The starting design was an antibody Fv set against a largely helical face of its target, a HigA family addiction module antidote protein from Chitinophagaceae. The heavy chain's CDR-H2 and CDR-H3 loops supplied most of the interface, with the light chain's loops alongside. All structures and binding effects described here were predicted by computation, and none is an experimental finding.

Target sequence: MKTANDITPTHIFHPGVVLGEEIEYRKLTRRSVAKDMGISATVLSEIISGRRNITTATAIKIESALGINALFFLNMQVRYEYYKAKEQMKKTAA

Starting design: VH: QVQLVQSEAEVKKPGSSVKVSCKASGGSFSKHAISWVRQAPGQGLEWMGGISIFFDFPNYAQKFQGRVTITADKSTSTAYMELSSLRSEDTAVYYCARTPRESPYGFPFELDYWGQGTLVTVSS VL: DIQMTQSPSSLSASVGDRVTITCRASQSVKNLLNWYQQKPGKAPKLLIYAASSLQSGVPSRFSGSGSGTDFTLTISSLQPEDFATYYCQQSFSNVLTFGQGTKVEIK

The two are predicted to dock like this:
Amino acid sequence: MKTANDITPTHIFHPGVVLGEEIEYRKLTRRSVAKDMGISATVLSEIISGRRNITTATAIKIESALGINALFFLNMQVRYEYYKAKEQMKKTAA
Amino acid sequence: QVQLVQSEAEVKKPGSSVKVSCKASGGSFSKHAISWVRQAPGQGLEWMGGISIFFDFPNYAQKFQGRVTITADKSTSTAYMELSSLRSEDTAVYYCARTPRESPYGFPFELDYWGQGTLVTVSS
Amino acid sequence: DIQMTQSPSSLSASVGDRVTITCRASQSVKNLLNWYQQKPGKAPKLLIYAASSLQSGVPSRFSGSGSGTDFTLTISSLQPEDFATYYCQQSFSNVLTFGQGTKVEIK
């Protein structure tokens, strides 16, 4: 039986991917979004690639730049970490 | 094809509550946000709130904060809007509507698919 | 909440006329402004999203422009089926808001 994430238990993905998709959907450039967030384009690229986690401060900067409630990204970050940890425990228990 | 089918019209007394349902079919329910928009007779559209279904995270217009509760049941692909302490000015058609985007959080919030509307009449 | 103000409240125009409806936001919504058409007794229909992007199936006589606080919906050559009320709506904030509407009547 599928979970509340029925379509995508195998789609446990870093919330940065979602941020990148949203920037592209809005037809914005990473450079312009990074400027609005007050961060470097390199830092934004690291977030989008999943190499850098979304902190509370970063989530608030995303909200300022894109109008998306900071808690959406923080909840995604927590869910990502939870499912990654749970999947890792499943592997070590086998 | 995506369809949003709402519950039937209701007549309510002042001071009571109403719970309107919105059943989605023809798509992935959890990948979208659902919004609730009402329209009083002869009046404009008024966004009441919405819910990110994947995150189970509702968000409300300030005017309705404290009176409205928006929920979703993933197992039945149904969203609900409950409005309490009804008054005659709450008489309106209540629409559910959905973003076109299939993503876990449903951004951006443009509303492409709309339910047929549910008339709620609050008789004085 | 972000206030959205449309102008005019209503207008009358003839078939073939160019019709312009404006929408002003109380603060910048960048390009996150949508336009809807609503006919009596029907649910609204999305016309334009992201200020200028035409929704699939919407005739090319509809166009949107603007950014920041000032936006315009244009119907280049009004048709009989365009008799409706038009709403703008911002989606910059997670608290969505609509303009009060503009009723377009055919002379």

Residues are numbered sequentially along each chain, not by an antibody scheme. Heavy Phe55, Phe57, Tyr105 and Phe107 covered a nonpolar patch that included target Val18, Ile68, Phe72 and Met76. Heavy Arg101 formed a salt bridge with target Glu22, heavy Glu110 hydrogen-bonded to target Tyr25, and light Phe92 and Asn94 sat around target Gly67. Each variant was made from, and compared with, the best design so far, called the incumbent.

Modeling suggested that, upon changing heavy phenylalanine 109 to histidine, the binder gained affinity. The phenylalanine, in CDR-H3, had made no consistent contact, whereas the histidine hydrogen-bonded to target Glu22 and rested against Tyr25. A ring with polar nitrogens probably suited a site where a carboxylate lay beside an aromatic side chain. This variant became the incumbent.

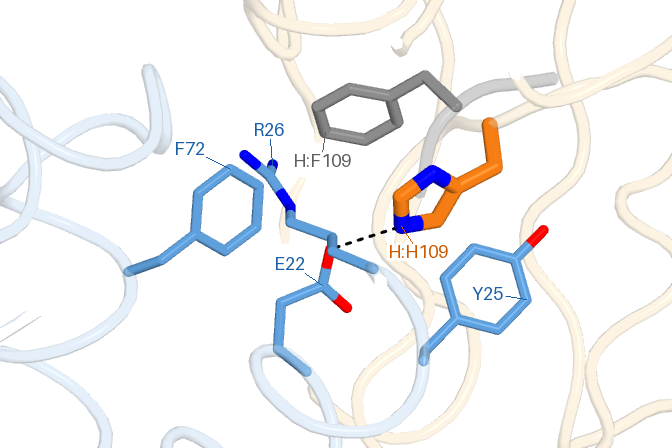
Heavy phenylalanine 109 (old, gray) to histidine (new, orange), with target Glu22, Tyr25, Arg26 and Phe72 in blue. In every panel, a dashed line is a polar contact in that particular model; the text counts only contacts that most of the models share.

Next came heavy phenylalanine 54 to arginine, which left predicted binding about the same. The CDR-H2 ring had leaned on target His11, which the arginine only grazed, while heavy Phe55 and Phe57 rearranged their contacts. Either the His11 contact mattered little or the neighbors compensated. The incumbent stood.

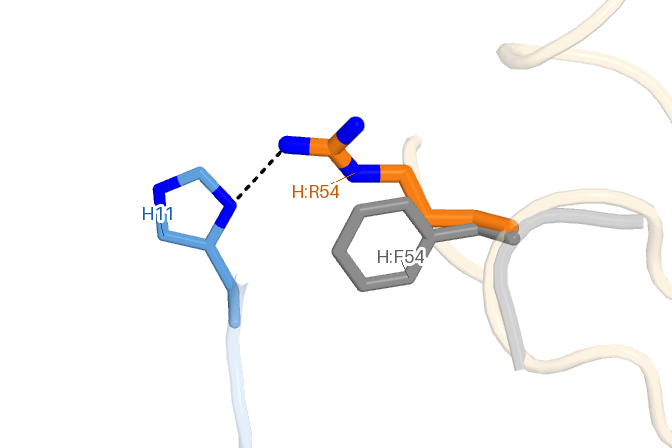
Heavy phenylalanine 54 to arginine beside target His11, with the old binder overlaid on the new pose.

Modeled binding after changing heavy phenylalanine 57 to serine was reduced. This CDR-H2 ring had lain against target Leu71 and Phe72, but serine scarcely reached Phe72. A small polar side chain presumably left that hydrophobic surface uncovered, and the phenylalanine was kept.

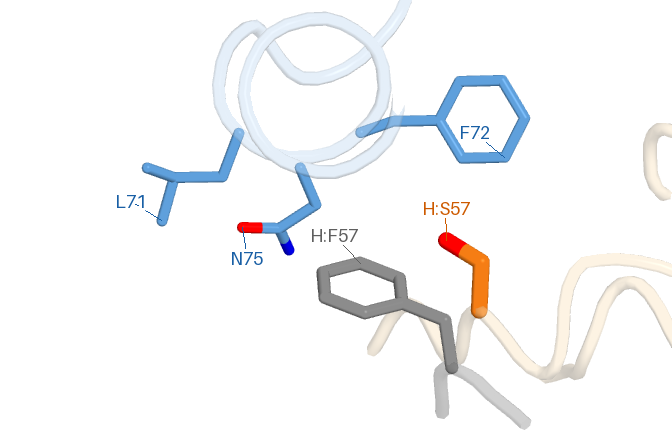
Heavy phenylalanine 57 to serine, with target Leu71, Phe72 and Asn75.

With heavy phenylalanine 55 changed to leucine, the binder was predicted to gain a great deal of affinity. This CDR-H2 side chain moved from target Met76 and Arg79 to Phe13 and Val18, and its backbone hydrogen-bonded to Arg79. Heavy Phe57 left target Leu71 and took over Met76 and Arg79, while heavy Ser103 gained a hydrogen bond to target Glu21. The smaller, branched residue apparently let the loops settle better, outweighing the loss of the heavy Arg101 salt bridge to target Glu22 and the light Asn94 backbone bond to target Gly67. Heavy Leu55 joined His109 in the incumbent.

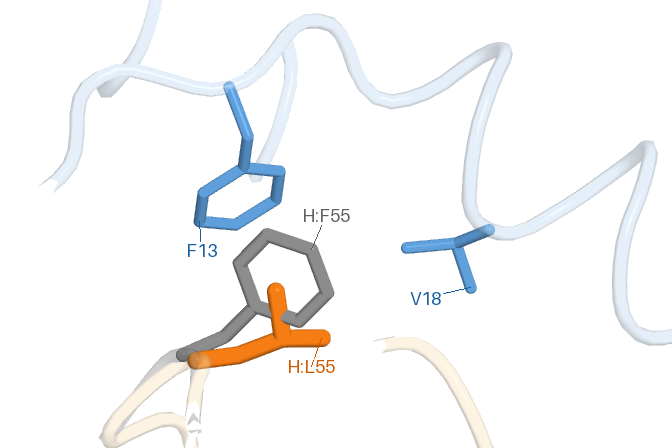
Heavy phenylalanine 55 to leucine near target Phe13 and Val18, with the old binder overlaid on the new pose.

The next substitution, light serine 91 to phenylalanine, greatly diminished predicted binding. The CDR-L3 serine had only brushed target Arg26, and the ring merely brushed Tyr25 and Arg26, while heavy Ser103 lost its packing against target Glu21. The added bulk may have disturbed the neighboring loops, but the contacts did not explain so large a loss.

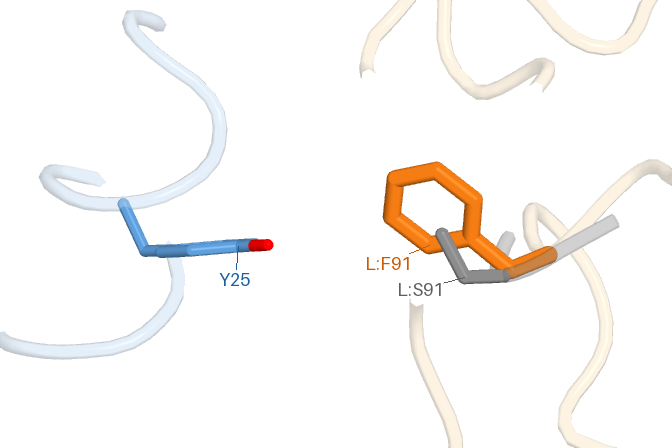
Light serine 91 to phenylalanine, with target Tyr25.

Computed binding after changing heavy proline 58 to alanine was sharply reduced. Neither residue held a contact with the target, yet nearby heavy Phe54 slid from target His11 to Phe13. Proline restricts the backbone, so it may have been holding CDR-H2 in a useful shape, and it stayed in the incumbent.

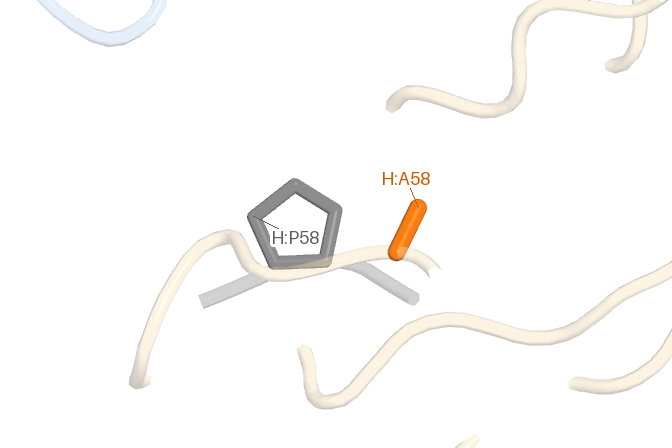
Heavy proline 58 to alanine, with no target residue near enough to draw.

Modeling suggested that, upon changing light asparagine 94 to threonine, the binder roughly retained its affinity. Both residues, in CDR-L3, touched target Ile68 and hydrogen-bonded to the backbone of Asn69. Threonine added bonds to target Gly67, but heavy Phe57 lost target Met76 and Arg79, and heavy Leu55 lost its bond to Arg79. Gains and losses may have canceled, and the asparagine remained.

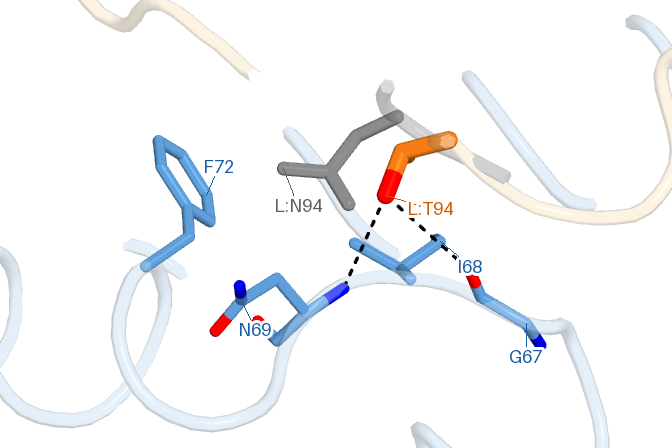
Light asparagine 94 to threonine, with target Gly67, Ile68, Asn69 and Phe72.

Heavy serine 103 to tyrosine was examined next, and predicted binding fell steeply. The CDR-H3 serine had hydrogen-bonded to target Glu21. Tyrosine spread across Glu21, Glu22 and Tyr25 without that bond, and heavy Phe57 lost target Arg79. Although it touched more of the target, a rigid ring may have crowded the acidic side chains and screened them from water.

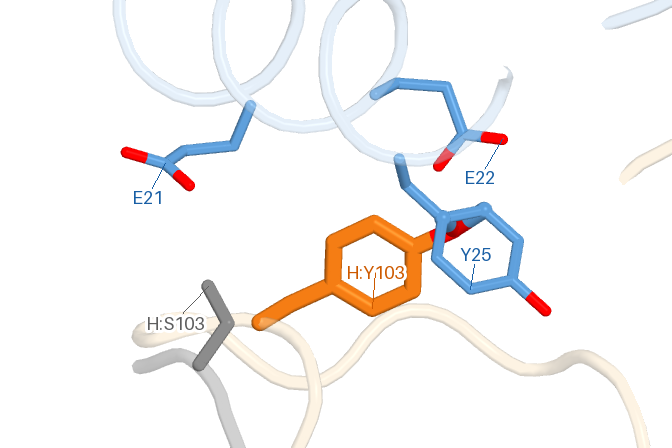
Heavy serine 103 to tyrosine, with target Glu21, Glu22 and Tyr25.

Expected binding after changing heavy glutamate 110 to aspartate was much weaker. The hydrogen bond from this CDR-H3 position to target Tyr25 survived, but the binder shifted, and target Glu21 lost both its salt bridge with heavy Arg101 and its packing with heavy Ser103. Aspartate is one methylene shorter, so keeping the bond may have pulled the loop out of place.

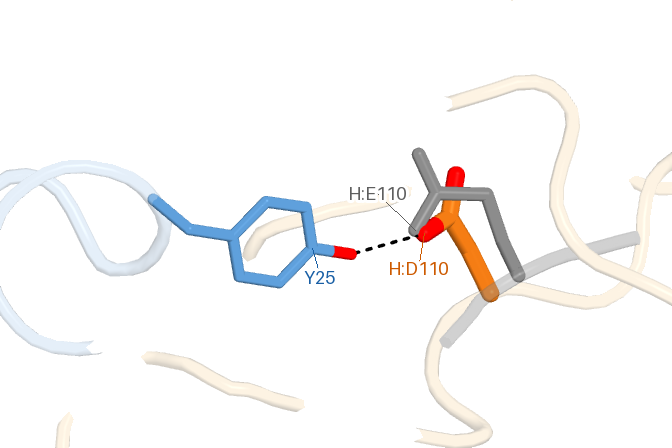
Heavy glutamate 110 to aspartate, with target Tyr25.

With light phenylalanine 92 changed to asparagine, the binder was predicted to lose affinity. This CDR-L3 position kept its backbone bond to target Arg26 and added a side-chain bond to it, but no longer covered Leu66 and Gly67. The extra hydrogen bond seemingly could not repay the lost packing.

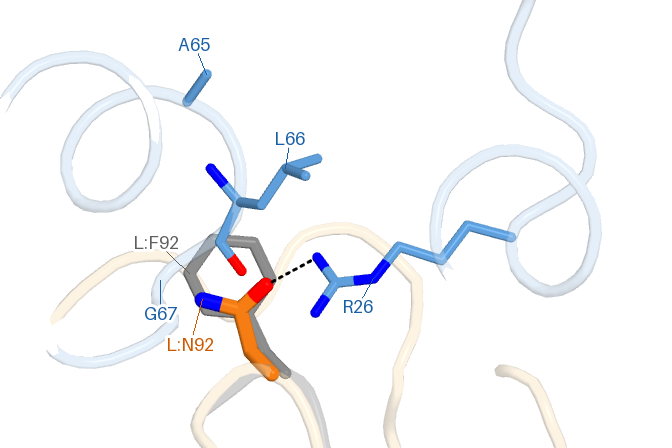
Light phenylalanine 92 to asparagine, with target Arg26, Ala65, Leu66 and Gly67.

The next variant carried heavy asparagine 59 to phenylalanine, and modeled binding was essentially unaffected. The CDR-H2 asparagine had rested on target Phe72, whereas the ring only skimmed Asn69. Heavy Leu55 picked up Phe72 and heavy Arg101 regained its salt bridge to target Glu22, perhaps offsetting the losses. The substitution was not carried forward.

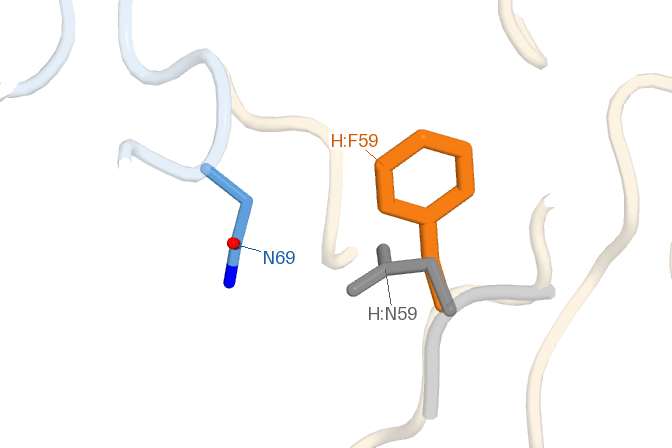
Heavy asparagine 59 to phenylalanine near target Asn69, with the old binder overlaid on the new pose.

Predicted binding after changing light asparagine 94 to serine was reduced. Like threonine, serine bonded to the backbone of target Gly67 and Asn69, and heavy Phe57 again lost target Met76 and Arg79. Unlike asparagine and threonine, however, it did not sit against target Ile68, suggesting that this position needed enough bulk to reach that side chain.

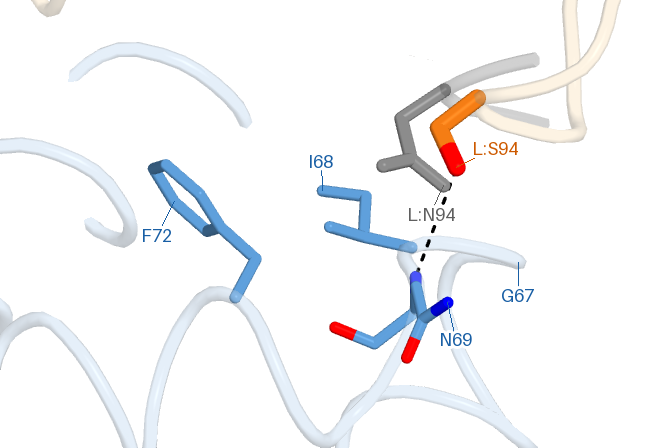
Light asparagine 94 to serine, with target Gly67, Ile68, Asn69 and Phe72.

Modeling suggested that, upon changing heavy phenylalanine 107 to asparagine, the binder lost much of its affinity. The CDR-H3 ring had nestled among target Val18, Glu22, Ile68 and Phe72. The variant could not be placed reliably, so its contacts were unknown, but a polar amide was probably a poor match for this mostly hydrophobic site.

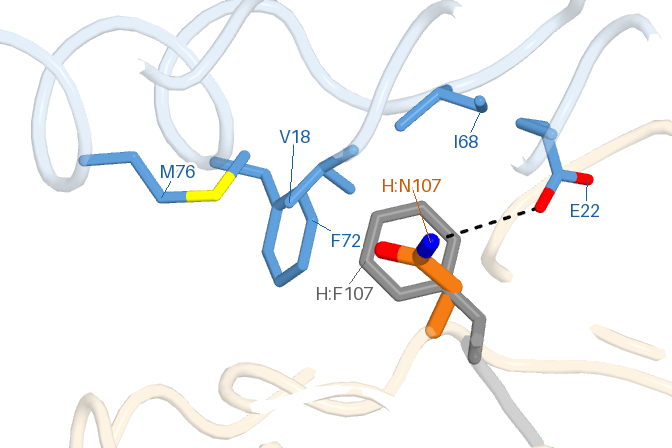
Heavy phenylalanine 107 to asparagine, with target Val18, Glu22, Ile68, Phe72 and Met76.

Heavy phenylalanine 107 to leucine was then examined, and it enhanced predicted binding. Leucine gave up target Ile68 but kept Val18, Glu22 and Phe72, and heavy His109 gained packing against Glu22. The site appeared to need hydrophobic bulk without requiring an aromatic ring. Heavy Leu107 entered the incumbent.

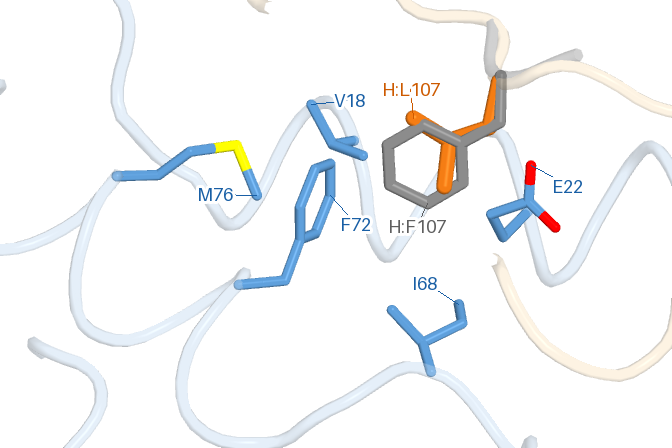
Heavy phenylalanine 107 to leucine, with target Val18, Glu22, Ile68, Phe72 and Met76.

Computed binding after changing heavy tyrosine 105 to leucine was weaker. The CDR-H3 tyrosine had lain along target Val17, Val18 and Glu21. Leucine exchanged Val18 for Phe13, and heavy Ser103 lost its packing against Glu21. The broad ring probably covered this stretch of helix better and was retained.

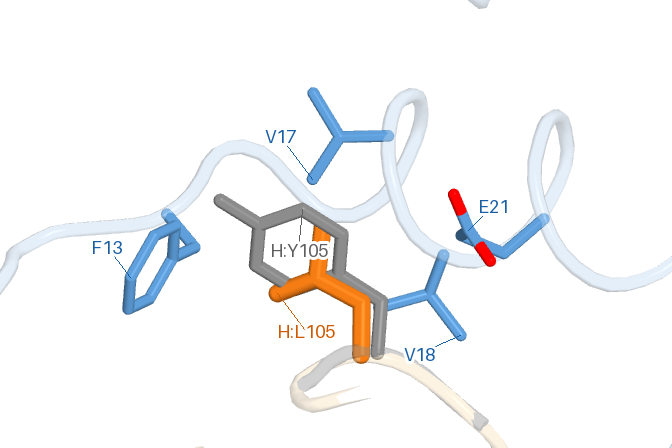
Heavy tyrosine 105 to leucine, with target Phe13, Val17, Val18 and Glu21.

With heavy serine 103 changed to lysine, the binder was predicted to keep about the same affinity. Lysine lay against target Glu21 with neither the serine's hydrogen bond nor a salt bridge, while the backbone of heavy Asp56 gained a bond to target Arg79. Tolerance of a flexible chain suggested that tyrosine's problem had been its ring more than the missing bond. Serine stayed.

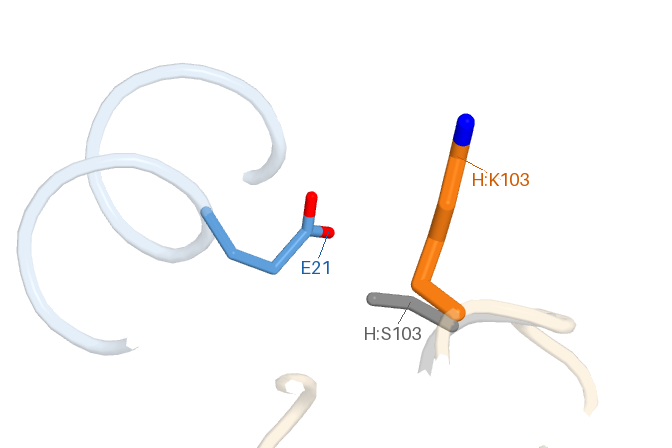
Heavy serine 103 to lysine, with target Glu21.

Next came heavy leucine 107 to alanine, which greatly diminished modeled binding. Alanine held none of the leucine's contacts with target Val18, Glu22 and Phe72. The binder shifted, and heavy Leu55 lost target Phe13 while heavy Phe57 lost target Met76 and Arg79. A methyl group was presumably too small to anchor the loop.

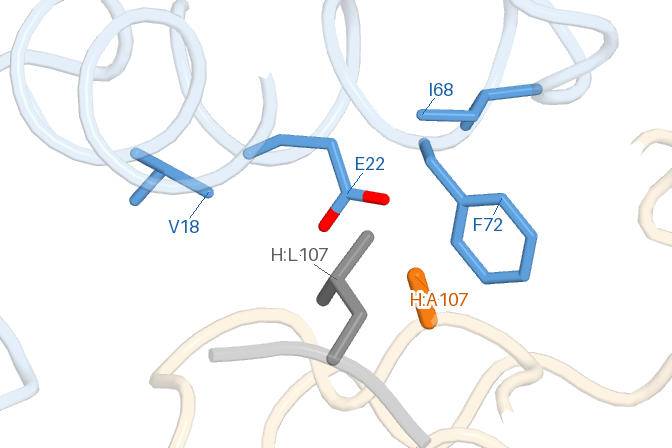
Heavy leucine 107 to alanine, with target Val18, Glu22, Ile68 and Phe72.

Predicted binding after changing heavy leucine 55 to tyrosine was far weaker. Tyrosine kept target Phe13 and the backbone bond to Arg79, and added Met76. However, heavy Leu107 lost target Val18, and heavy Ser103 lost its packing against target Glu21. Like the original phenylalanine, a large ring here may have kept neighboring residues from seating well.

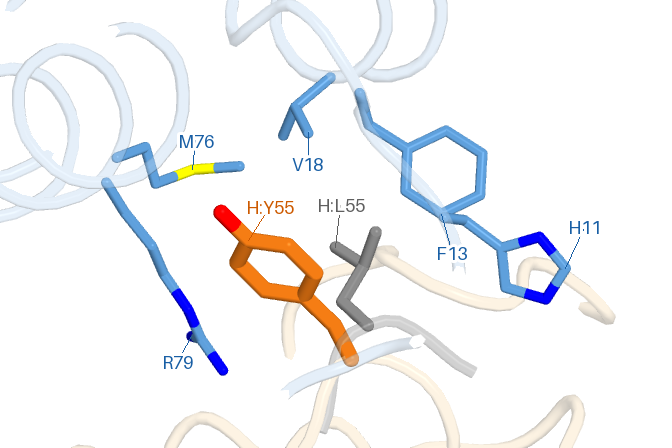
Heavy leucine 55 to tyrosine, with target His11, Phe13, Val18, Met76 and Arg79.

The best design overall combined three heavy substitutions: phenylalanine 55 to leucine, phenylalanine 107 to leucine and phenylalanine 109 to histidine. It was predicted to bind far better than the starting design, and its interface was modeled with confidence.

Final design: VH: QVQLVQSEAEVKKPGSSVKVSCKASGGSFSKHAISWVRQAPGQGLEWMGGISIFLDFPNYAQKFQGRVTITADKSTSTAYMELSSLRSEDTAVYYCARTPRESPYGLPHELDYWGQGTLVTVSS VL: DIQMTQSPSSLSASVGDRVTITCRASQSVKNLLNWYQQKPGKAPKLLIYAASSLQSGVPSRFSGSGSGTDFTLTISSLQPEDFATYYCQQSFSNVLTFGQGTKVEIK

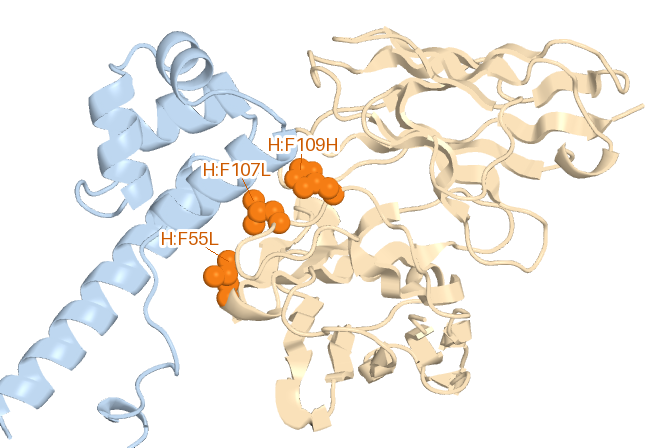
The final complex, with the target pale blue, the binder pale orange and the side chains that differ from the start as orange spheres.

For this target, the predictions favored hydrophobic side chains of well-matched size: leucine at heavy 55 against target Phe13, and at heavy 107 between target Val18 and Phe72. They favored aromatic rings at heavy 57, heavy 105 and light 92, covering target Phe72, Val18 and Leu66 respectively. Along target Glu21, Glu22 and Tyr25 they favored polar partners, notably histidine at heavy 109 and the full reach of glutamate at heavy 110. They also favored proline at heavy 58, and asparagine or threonine at light 94 beside target Ile68. They weighed against aromatic rings at heavy 55, heavy 103 and light 91, and against small or polar replacements at heavy 57, heavy 107 and light 92.